Scientist: The target is PrGVORF18, from Betabaculovirus: MLSLSINVQNNIIPILYVNDKIYFGLTEIQEYFNLTYNNCYIDSFKCGDIVNETTKFDNNKLFITETGLVLLLERKNIHYNCYWFIISIAKNVINSFNNNENNTCDDDAVISILKTIDDNVKIIKDYVTVMPV

The starting minibinder is: MKARKKIRLTIKPLEDGKIEFEFQYKNGNFRLSIKIEVPPSDDAEEKLEKLASSLLKFLEKLMSSDFAKAFFERLLQ

Predicted structure:
């Protein structure tokens, strides 16, 4: 189990990596993207059900998977480029620490990130322009 | 004027015997920190140094692109 947190411009998001899955603190994700208006039912997991060891988190603290995060944000029409940064940092930290064959972030990873942001902006712009509002 | 870059690495013991590693990165108005909790081991410091180098390389490439820098500044406030 790997435990980390990412603080971007005073927004702290706790992250757990367990059994090849990335879990994000649900409350912090909701606060970061200002989702408190819709506290709808979200597939979430208690810390005590995710982790078999003691953590700094209450066992009842809720986490959301990477897939659940993407689905939640798509439902809320939040641009991929707004949350991709958080996911990308988390994956780079996890890959580097787990001693993958490439234990460093390389130029291809950076280029892929920039291309994904650019592609998403172009897609969203085209979508908004074509749709009558 | 040039954007000021500052990097800080911090290691401290936790009450449960784990080690907390913090990587802080500041570049102009952009601020990021990453905290990771690791079990103590003989190679923990070496792994954390490699992690810090990887994160720095990643962030510097990201921030050197005018598109990505401007976008993240708007996205992050």

All structures and outcomes here are model predictions, with no measurements to verify them.

The first design puts leucine in place of the binder's Lys35, methionine in place of Ile36 and phenylalanine in place of Leu75. How does it fare?

Colleague: It ranks worse, so the starting design remains the reference. Leu35 keeps the backbone hydrogen bond to target Ser5, but Met36 loses target Leu4, and Phe75 only grazes the target. Flexible methionine may fit this hydrophobic patch less snugly, though the mutations can't be separated.

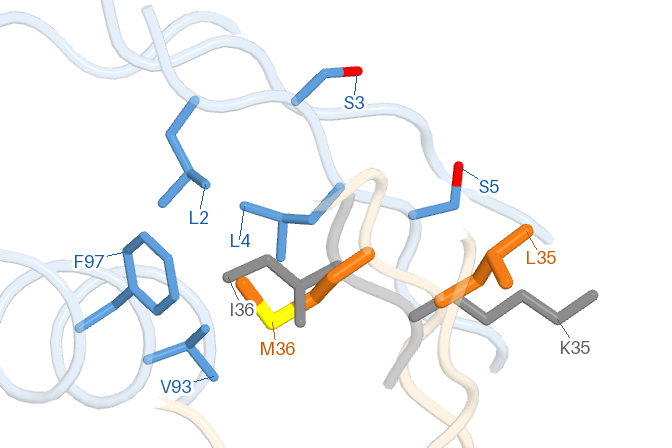
Met36 and Leu35 near target Leu2, Leu4, Ser5, Val93 and Phe97, with old side chains gray, new ones orange and the target blue. The close-ups each come from a single predicted structure, whose polar contacts are dashed; only those that persist from model to model count as bonds in the text.

Scientist: What about alanine in place of Phe58, phenylalanine in place of Leu62 and leucine in place of Phe71?

Colleague: The modelled interface deteriorates. These helical positions lose their hold on the target: 58 on Ile89, Cys105 and Ile113, 62 on Phe85, and 71 on Asn81. The binder shifts, plausibly in part because alanine cannot fill the space of an aromatic ring.

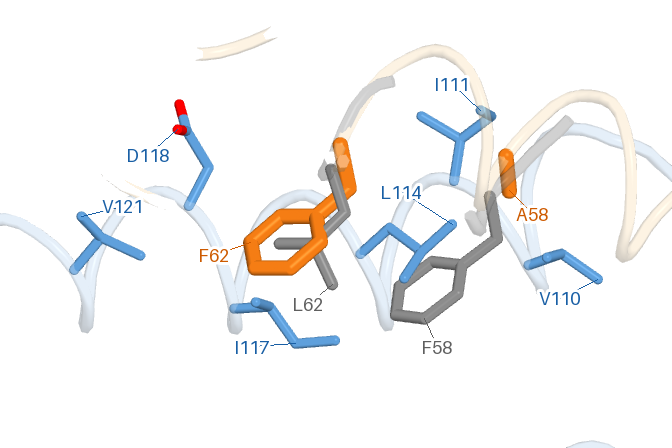
Ala58 and Phe62, with the old binder overlaid on the new pose, and target Val110, Leu114 and Ile117.

Scientist: And isoleucine in place of Leu51, arginine in place of Phe67 and leucine in place of Ala68?

Colleague: That ranks better and becomes the reference. In the first helix, Ile51 adds target Ser96 and Phe97 to its Val93 contact. In the second, Leu68 reaches target Leu114, while Arg67 has no lasting partner. The binder moves, bringing Phe58 and Phe72 against target Trp84. The added hydrophobic packing may outweigh the loss of Arg31's hydrogen bonds to target Gln9.

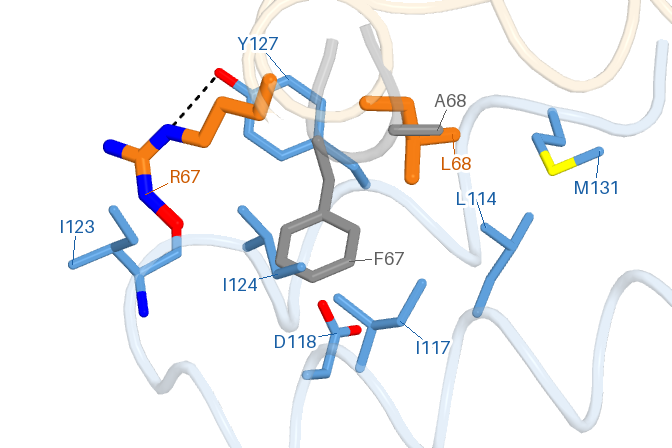
Arg67 and Leu68 near target Leu114, Ile117 and Asp118.

Scientist: From there, what of asparagine in place of Phe30, phenylalanine in place of Leu68 and tyrosine in place of Phe72?

Colleague: Predicted binding is weaker. Asn30 brushes target Gln9 as before, but the pose shifts, with position 68 leaving target Leu114 and 72 leaving target Trp84 and Phe85. Tyrosine's hydroxyl may be unwelcome against those aromatic rings.

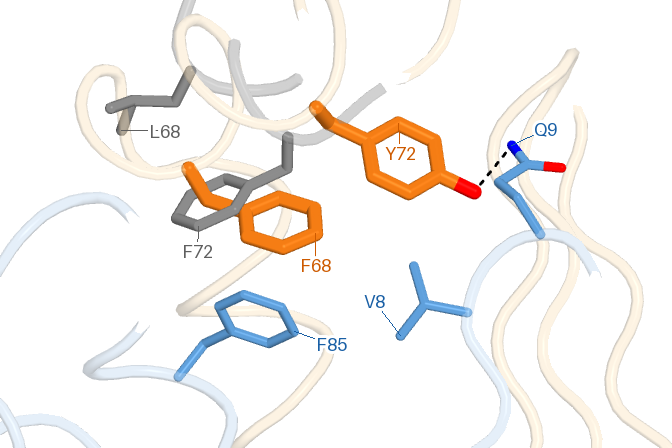
Phe68 and Tyr72, with the old binder overlaid on the new pose, and target Val8, Gln9 and Phe85.

Scientist: Suppose we put aspartate in place of Leu55, lysine in place of Arg67 and leucine in place of Phe72.

Colleague: That is predicted to destabilize the complex greatly. Asp55 hydrogen-bonds to target Asn92 instead of covering Val93, which the binder's Ile51 also leaves as the pose changes. Leu72 keeps target Phe85 but loses Trp84, and Lys67 stays unengaged. A charge beside a hydrophobic surface is a likely cost.

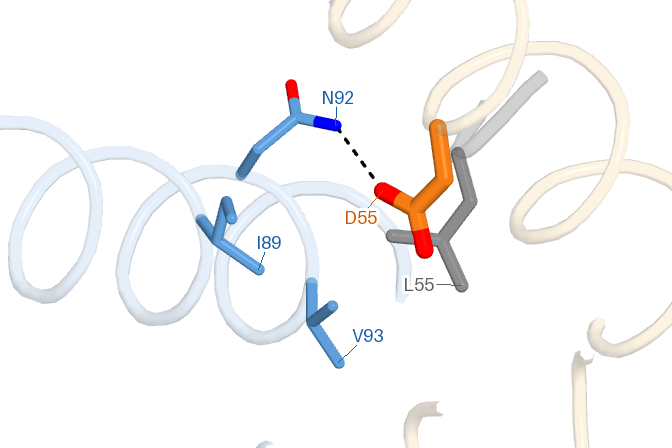
Asp55 beside target Ile89, Asn92 and Val93.

Scientist: What does proline in place of Leu76 do alone?

Colleague: The modelled interface improves, making this the reference. Leucine, in the binder's terminal loop, lay against target Val8 and Gln9. Proline rests on target Tyr32 and makes a backbone hydrogen bond to Asn11, while the binder's Arg31 regains its bonds to Gln9. Proline rings stack well on aromatics, and this one may also steady the loop.

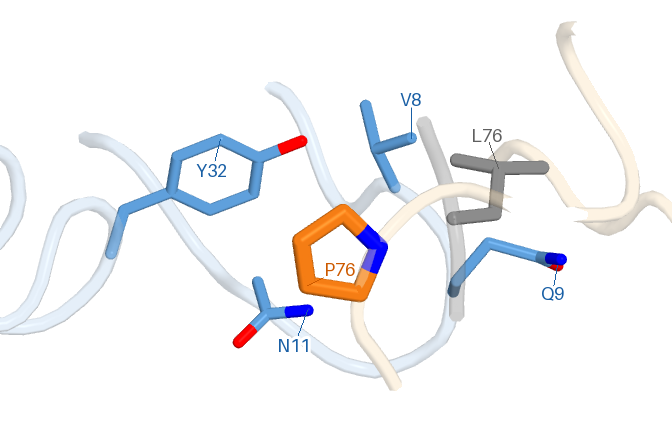
Pro76 with target Val8, Gln9, Asn11 and Tyr32.

Scientist: Then serine in place of Lys18, asparagine in place of Ile36 and phenylalanine in place of Leu62?

Colleague: It ranks far worse. The binder adopts a different pose, and Ser18 cannot keep the salt bridge to target Glu53. Asn36 trades target Val93 for Phe97, placing a polar amide on a hydrophobic patch. Those changes probably outweigh Phe62's new contacts with target Phe85 and Ile89.

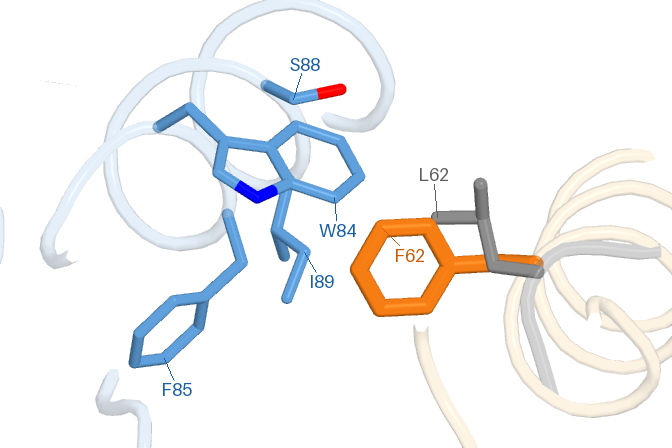
Phe62, with the old binder overlaid on the new pose, and target Trp84, Phe85, Ser88 and Ile89.

Scientist: How about proline in place of Ser33?

Colleague: This mutation is predicted to weaken binding. Position 33 lies in the binder's third strand, which pairs with a target strand. Pro33 retains a backbone bond to target Asn7 and presses against it, but binder residues 29 to 31 lose contacts with Gln9. Proline has no backbone NH and probably distorts the pairing.

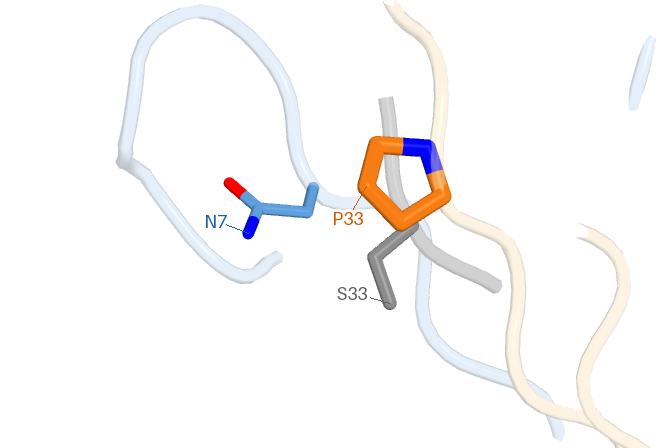
Pro33 beside target Asn7.

Scientist: What follows from valine in place of Ile34, arginine in place of Lys35 and arginine in place of Lys61?

Colleague: Predicted binding is stronger, and this design takes over as the reference. Val34 touches the target lightly where isoleucine leaned on Ile89, and the binder's Phe58 now meets Ile89 and Trp84. Arg35 keeps the backbone bond to target Ser5, and Arg61 just reaches target Asp107 and Val110. The smaller valine may let the helix settle, but no mutation can be credited alone.

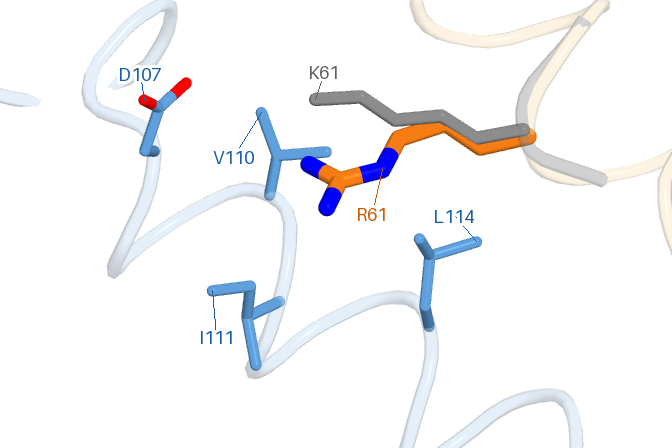
Arg61, with the old binder overlaid on the new pose, and target Asp107 and Val110.

Scientist: And alanine in place of Ser33, arginine in place of Lys50 and threonine in place of Ser64?

Colleague: The design ranks worse. Ala33 preserves the backbone bond to target Asn7, and position 64 stays off the interface. Lys50 had a hydrogen bond to target Asn99 and a salt bridge to Glu101, whereas arginine bonds to the backbone of target Ser96 and Phe97. Losing the charge pair may be the cost.

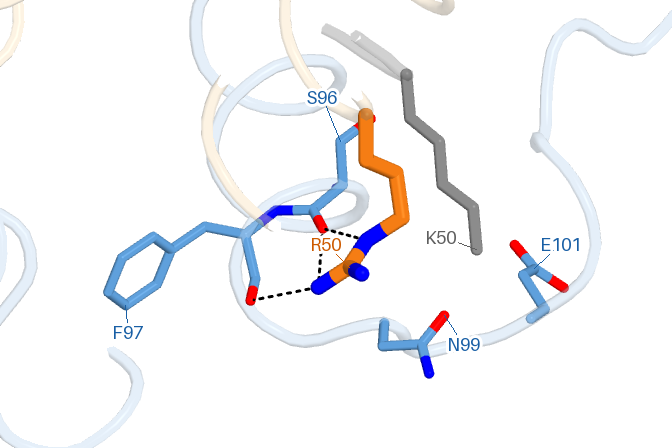
Arg50 with target Ser96, Phe97, Asn99 and Glu101.

Scientist: What about just lysine in place of Glu73?

Colleague: The modelled interface deteriorates sharply. Glu73, in the second helix, only skimmed target Gln9, and lysine has no stable partner. Some packing rearranges around target Phe85 and Ile89, but the contacts don't explain so large an effect.

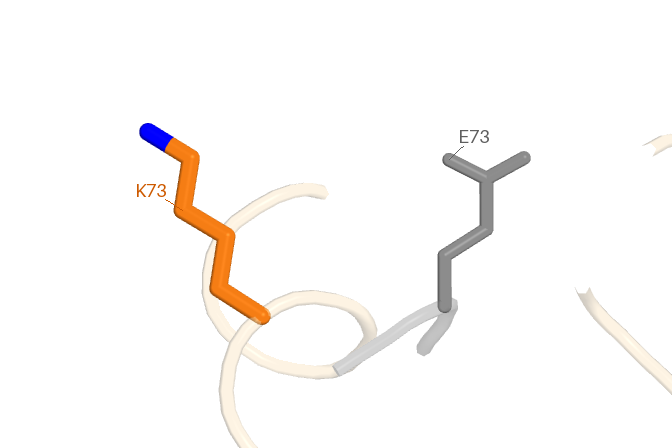
Lys73, with the old binder overlaid on the new pose and no target residue near enough to draw.

Scientist: Consider phenylalanine in place of Val34, threonine in place of Leu68 and histidine in place of Phe72.

Colleague: Predicted binding is much weaker. Phe34 presses on target Ile6 and Val93, the binder shifts, and its Glu37 loses the salt bridge to target Lys56. Thr68 gives up a faint contact with target Ile117, and His72 leaves target Phe85. Crowding at the strand and polarity in the helix could both contribute.

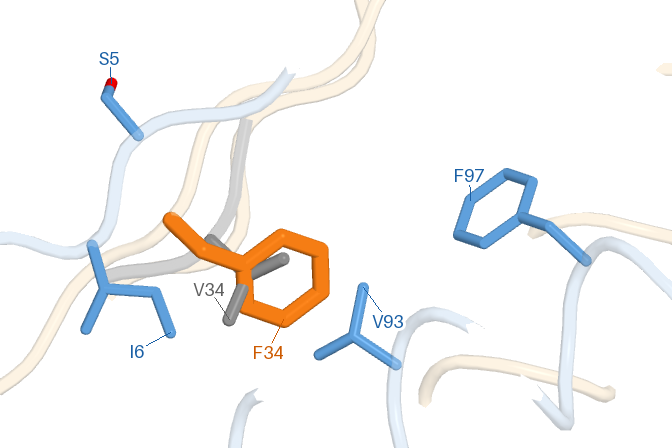
Phe34, with the old binder overlaid on the new pose, and target Ser5, Ile6, Val93 and Phe97.

Scientist: And arginine in place of Lys47?

Colleague: The ranking is essentially unchanged, so the reference stays. Both long side chains lie against target Phe97. Arginine adds a hydrogen bond to its backbone, perhaps worth little in competition with water.

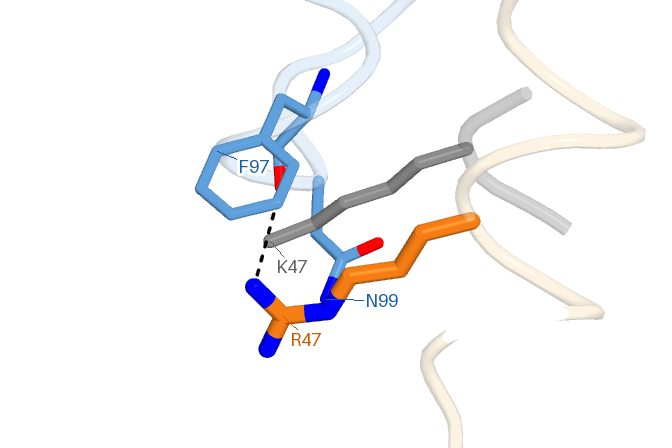
Arg47 near target Phe97 and Asn99.

Scientist: What happens with leucine in place of Val34, arginine in place of Lys50 and valine in place of Pro76?

Colleague: It ranks much worse. Leu34 settles against target Leu4 and Ile6, but Arg50 again forfeits the salt bridge to target Glu101. Val76 touches target Gln9 instead of Asn11 and Tyr32, undoing the contacts that proline brought.

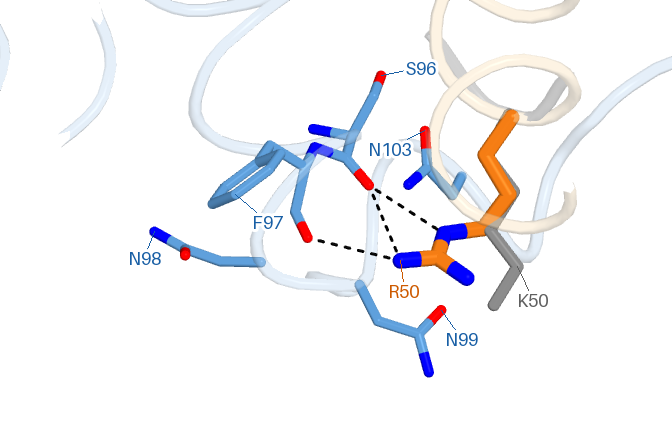
Arg50, with the old binder overlaid on the new pose, and target Ser96, Phe97, Asn99 and Asn103.

Scientist: And arginine in place of Lys50 with alanine in place of Ser54 and asparagine in place of Pro76?

Colleague: The combination is predicted to destabilize the complex. Arg50 misses target Glu101, alanine lacks the hydroxyl that bonded to target Asn92, and Asn76 loses target Asn11 and Tyr32, merely brushing Gln9. Any of these losses could matter.

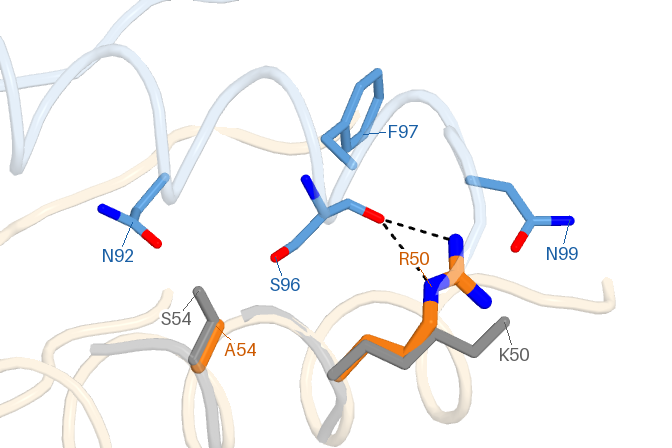
Arg50 and Ala54, with the old binder overlaid on the new pose, and target Asn92, Ser96 and Asn99.

Scientist: How does the binder take tyrosine in place of Phe30, serine in place of Val34 and valine in place of Pro76?

Colleague: It ranks far worse, and its placement is too uncertain to read contacts from. In the reference, Phe30 meets target Gln9, Pro76 meets target Tyr32, and Val34 faces target Leu4, Ile6, Ile89 and Val93. Serine may be too polar for that last site.

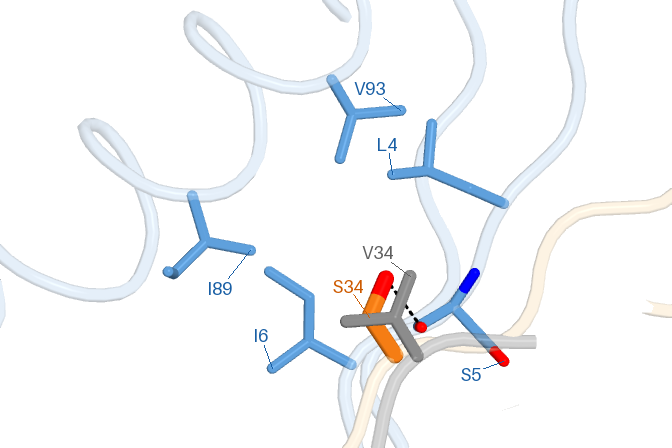
Ser34 with target Leu4, Ile6, Ile89 and Val93.

Scientist: What if we restore leucine in place of Ile51?

Colleague: Predicted binding is about the same, and the reference stands. Leucine covers target Val93, Ser96 and Phe97 just as isoleucine does, with some contacts traded elsewhere. Either seems to suit, so the earlier gain may owe more to the accompanying mutations at 67 and 68.

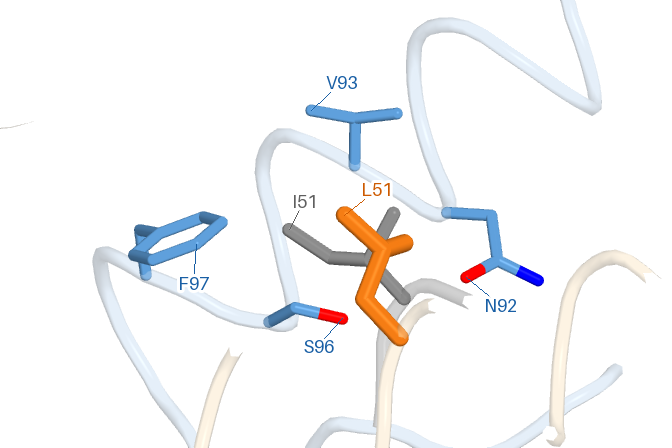
Leu51 with target Asn92, Val93, Ser96 and Phe97.

Scientist: And serine in place of Leu32, valine in place of Ile36 and phenylalanine in place of Leu68?

Colleague: The modelled interface deteriorates. Ser32 exchanges packing against target Ile89 for a hydrogen bond to the backbone of Asn7, while Val36 adds target Leu4. In a shifted pose, Phe68 reaches target Phe85 and the binder's Phe72 leaves it. The new contacts apparently don't repay the lost hydrophobic ones.

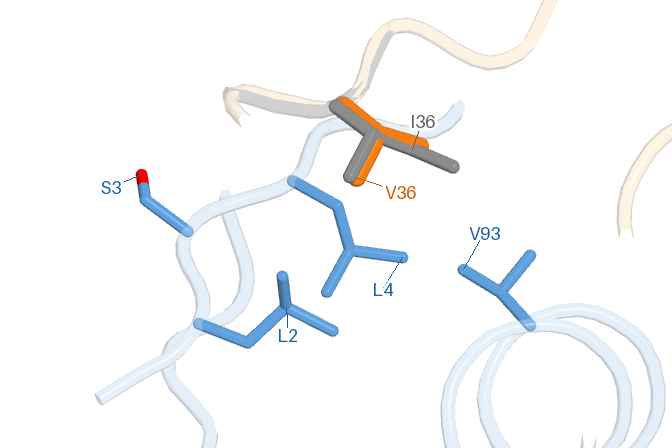
Val36, with the old binder overlaid on the new pose, and target Leu2, Leu4 and Val93.

Scientist: Which design comes out best overall?

Colleague: The one carrying Val34, Arg35, Ile51, Arg61, Arg67, Leu68 and Pro76. It ranks far better than the start, with a confidently predicted interface: MKARKKIRLTIKPLEDGKIEFEFQYKNGNFRLSVRIEVPPSDDAEEKLEKIASSLLKFLERLMSSDRLKAFFERLPQ

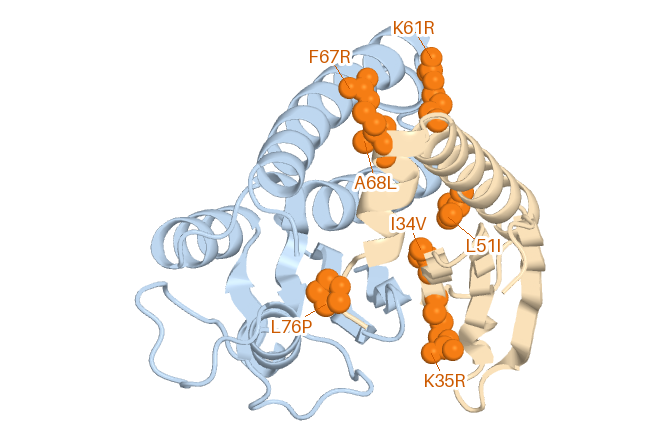
The final complex, with the target pale blue, the binder pale orange and side chains that differ from the start as orange spheres.

Scientist: So what does this target want from a binder?

Colleague: The predictions favor a strand whose backbone, at binder positions 31, 33, 35 and 37, pairs with target Gln9, Asn7, Ser5 and Ser3. Its inward side chains are hydrophobic: Leu32, a compact Val34, Ile36 and Val38. Alongside, they favor leucine or isoleucine at 51, leucine at 55 and 62, and phenylalanine at 58 and 72, covering target Trp84, Phe85, Ile89, Val93 and Phe97.

At the rim, the preferred design pairs Glu37 with target Lys56, Lys50 with target Glu101, Ser54 with target Asn92, and Pro76 with target Tyr32 and Asn11. Position 47 takes lysine or arginine.

The predictions argue against proline at 33 and lysine at 73, each tested alone. Less certainly, since these came in combinations, they disfavor polar residues at 32, 34, 36, 55 and 72, leucine or phenylalanine at 34, arginine at 50, and replacing Phe58 or Pro76.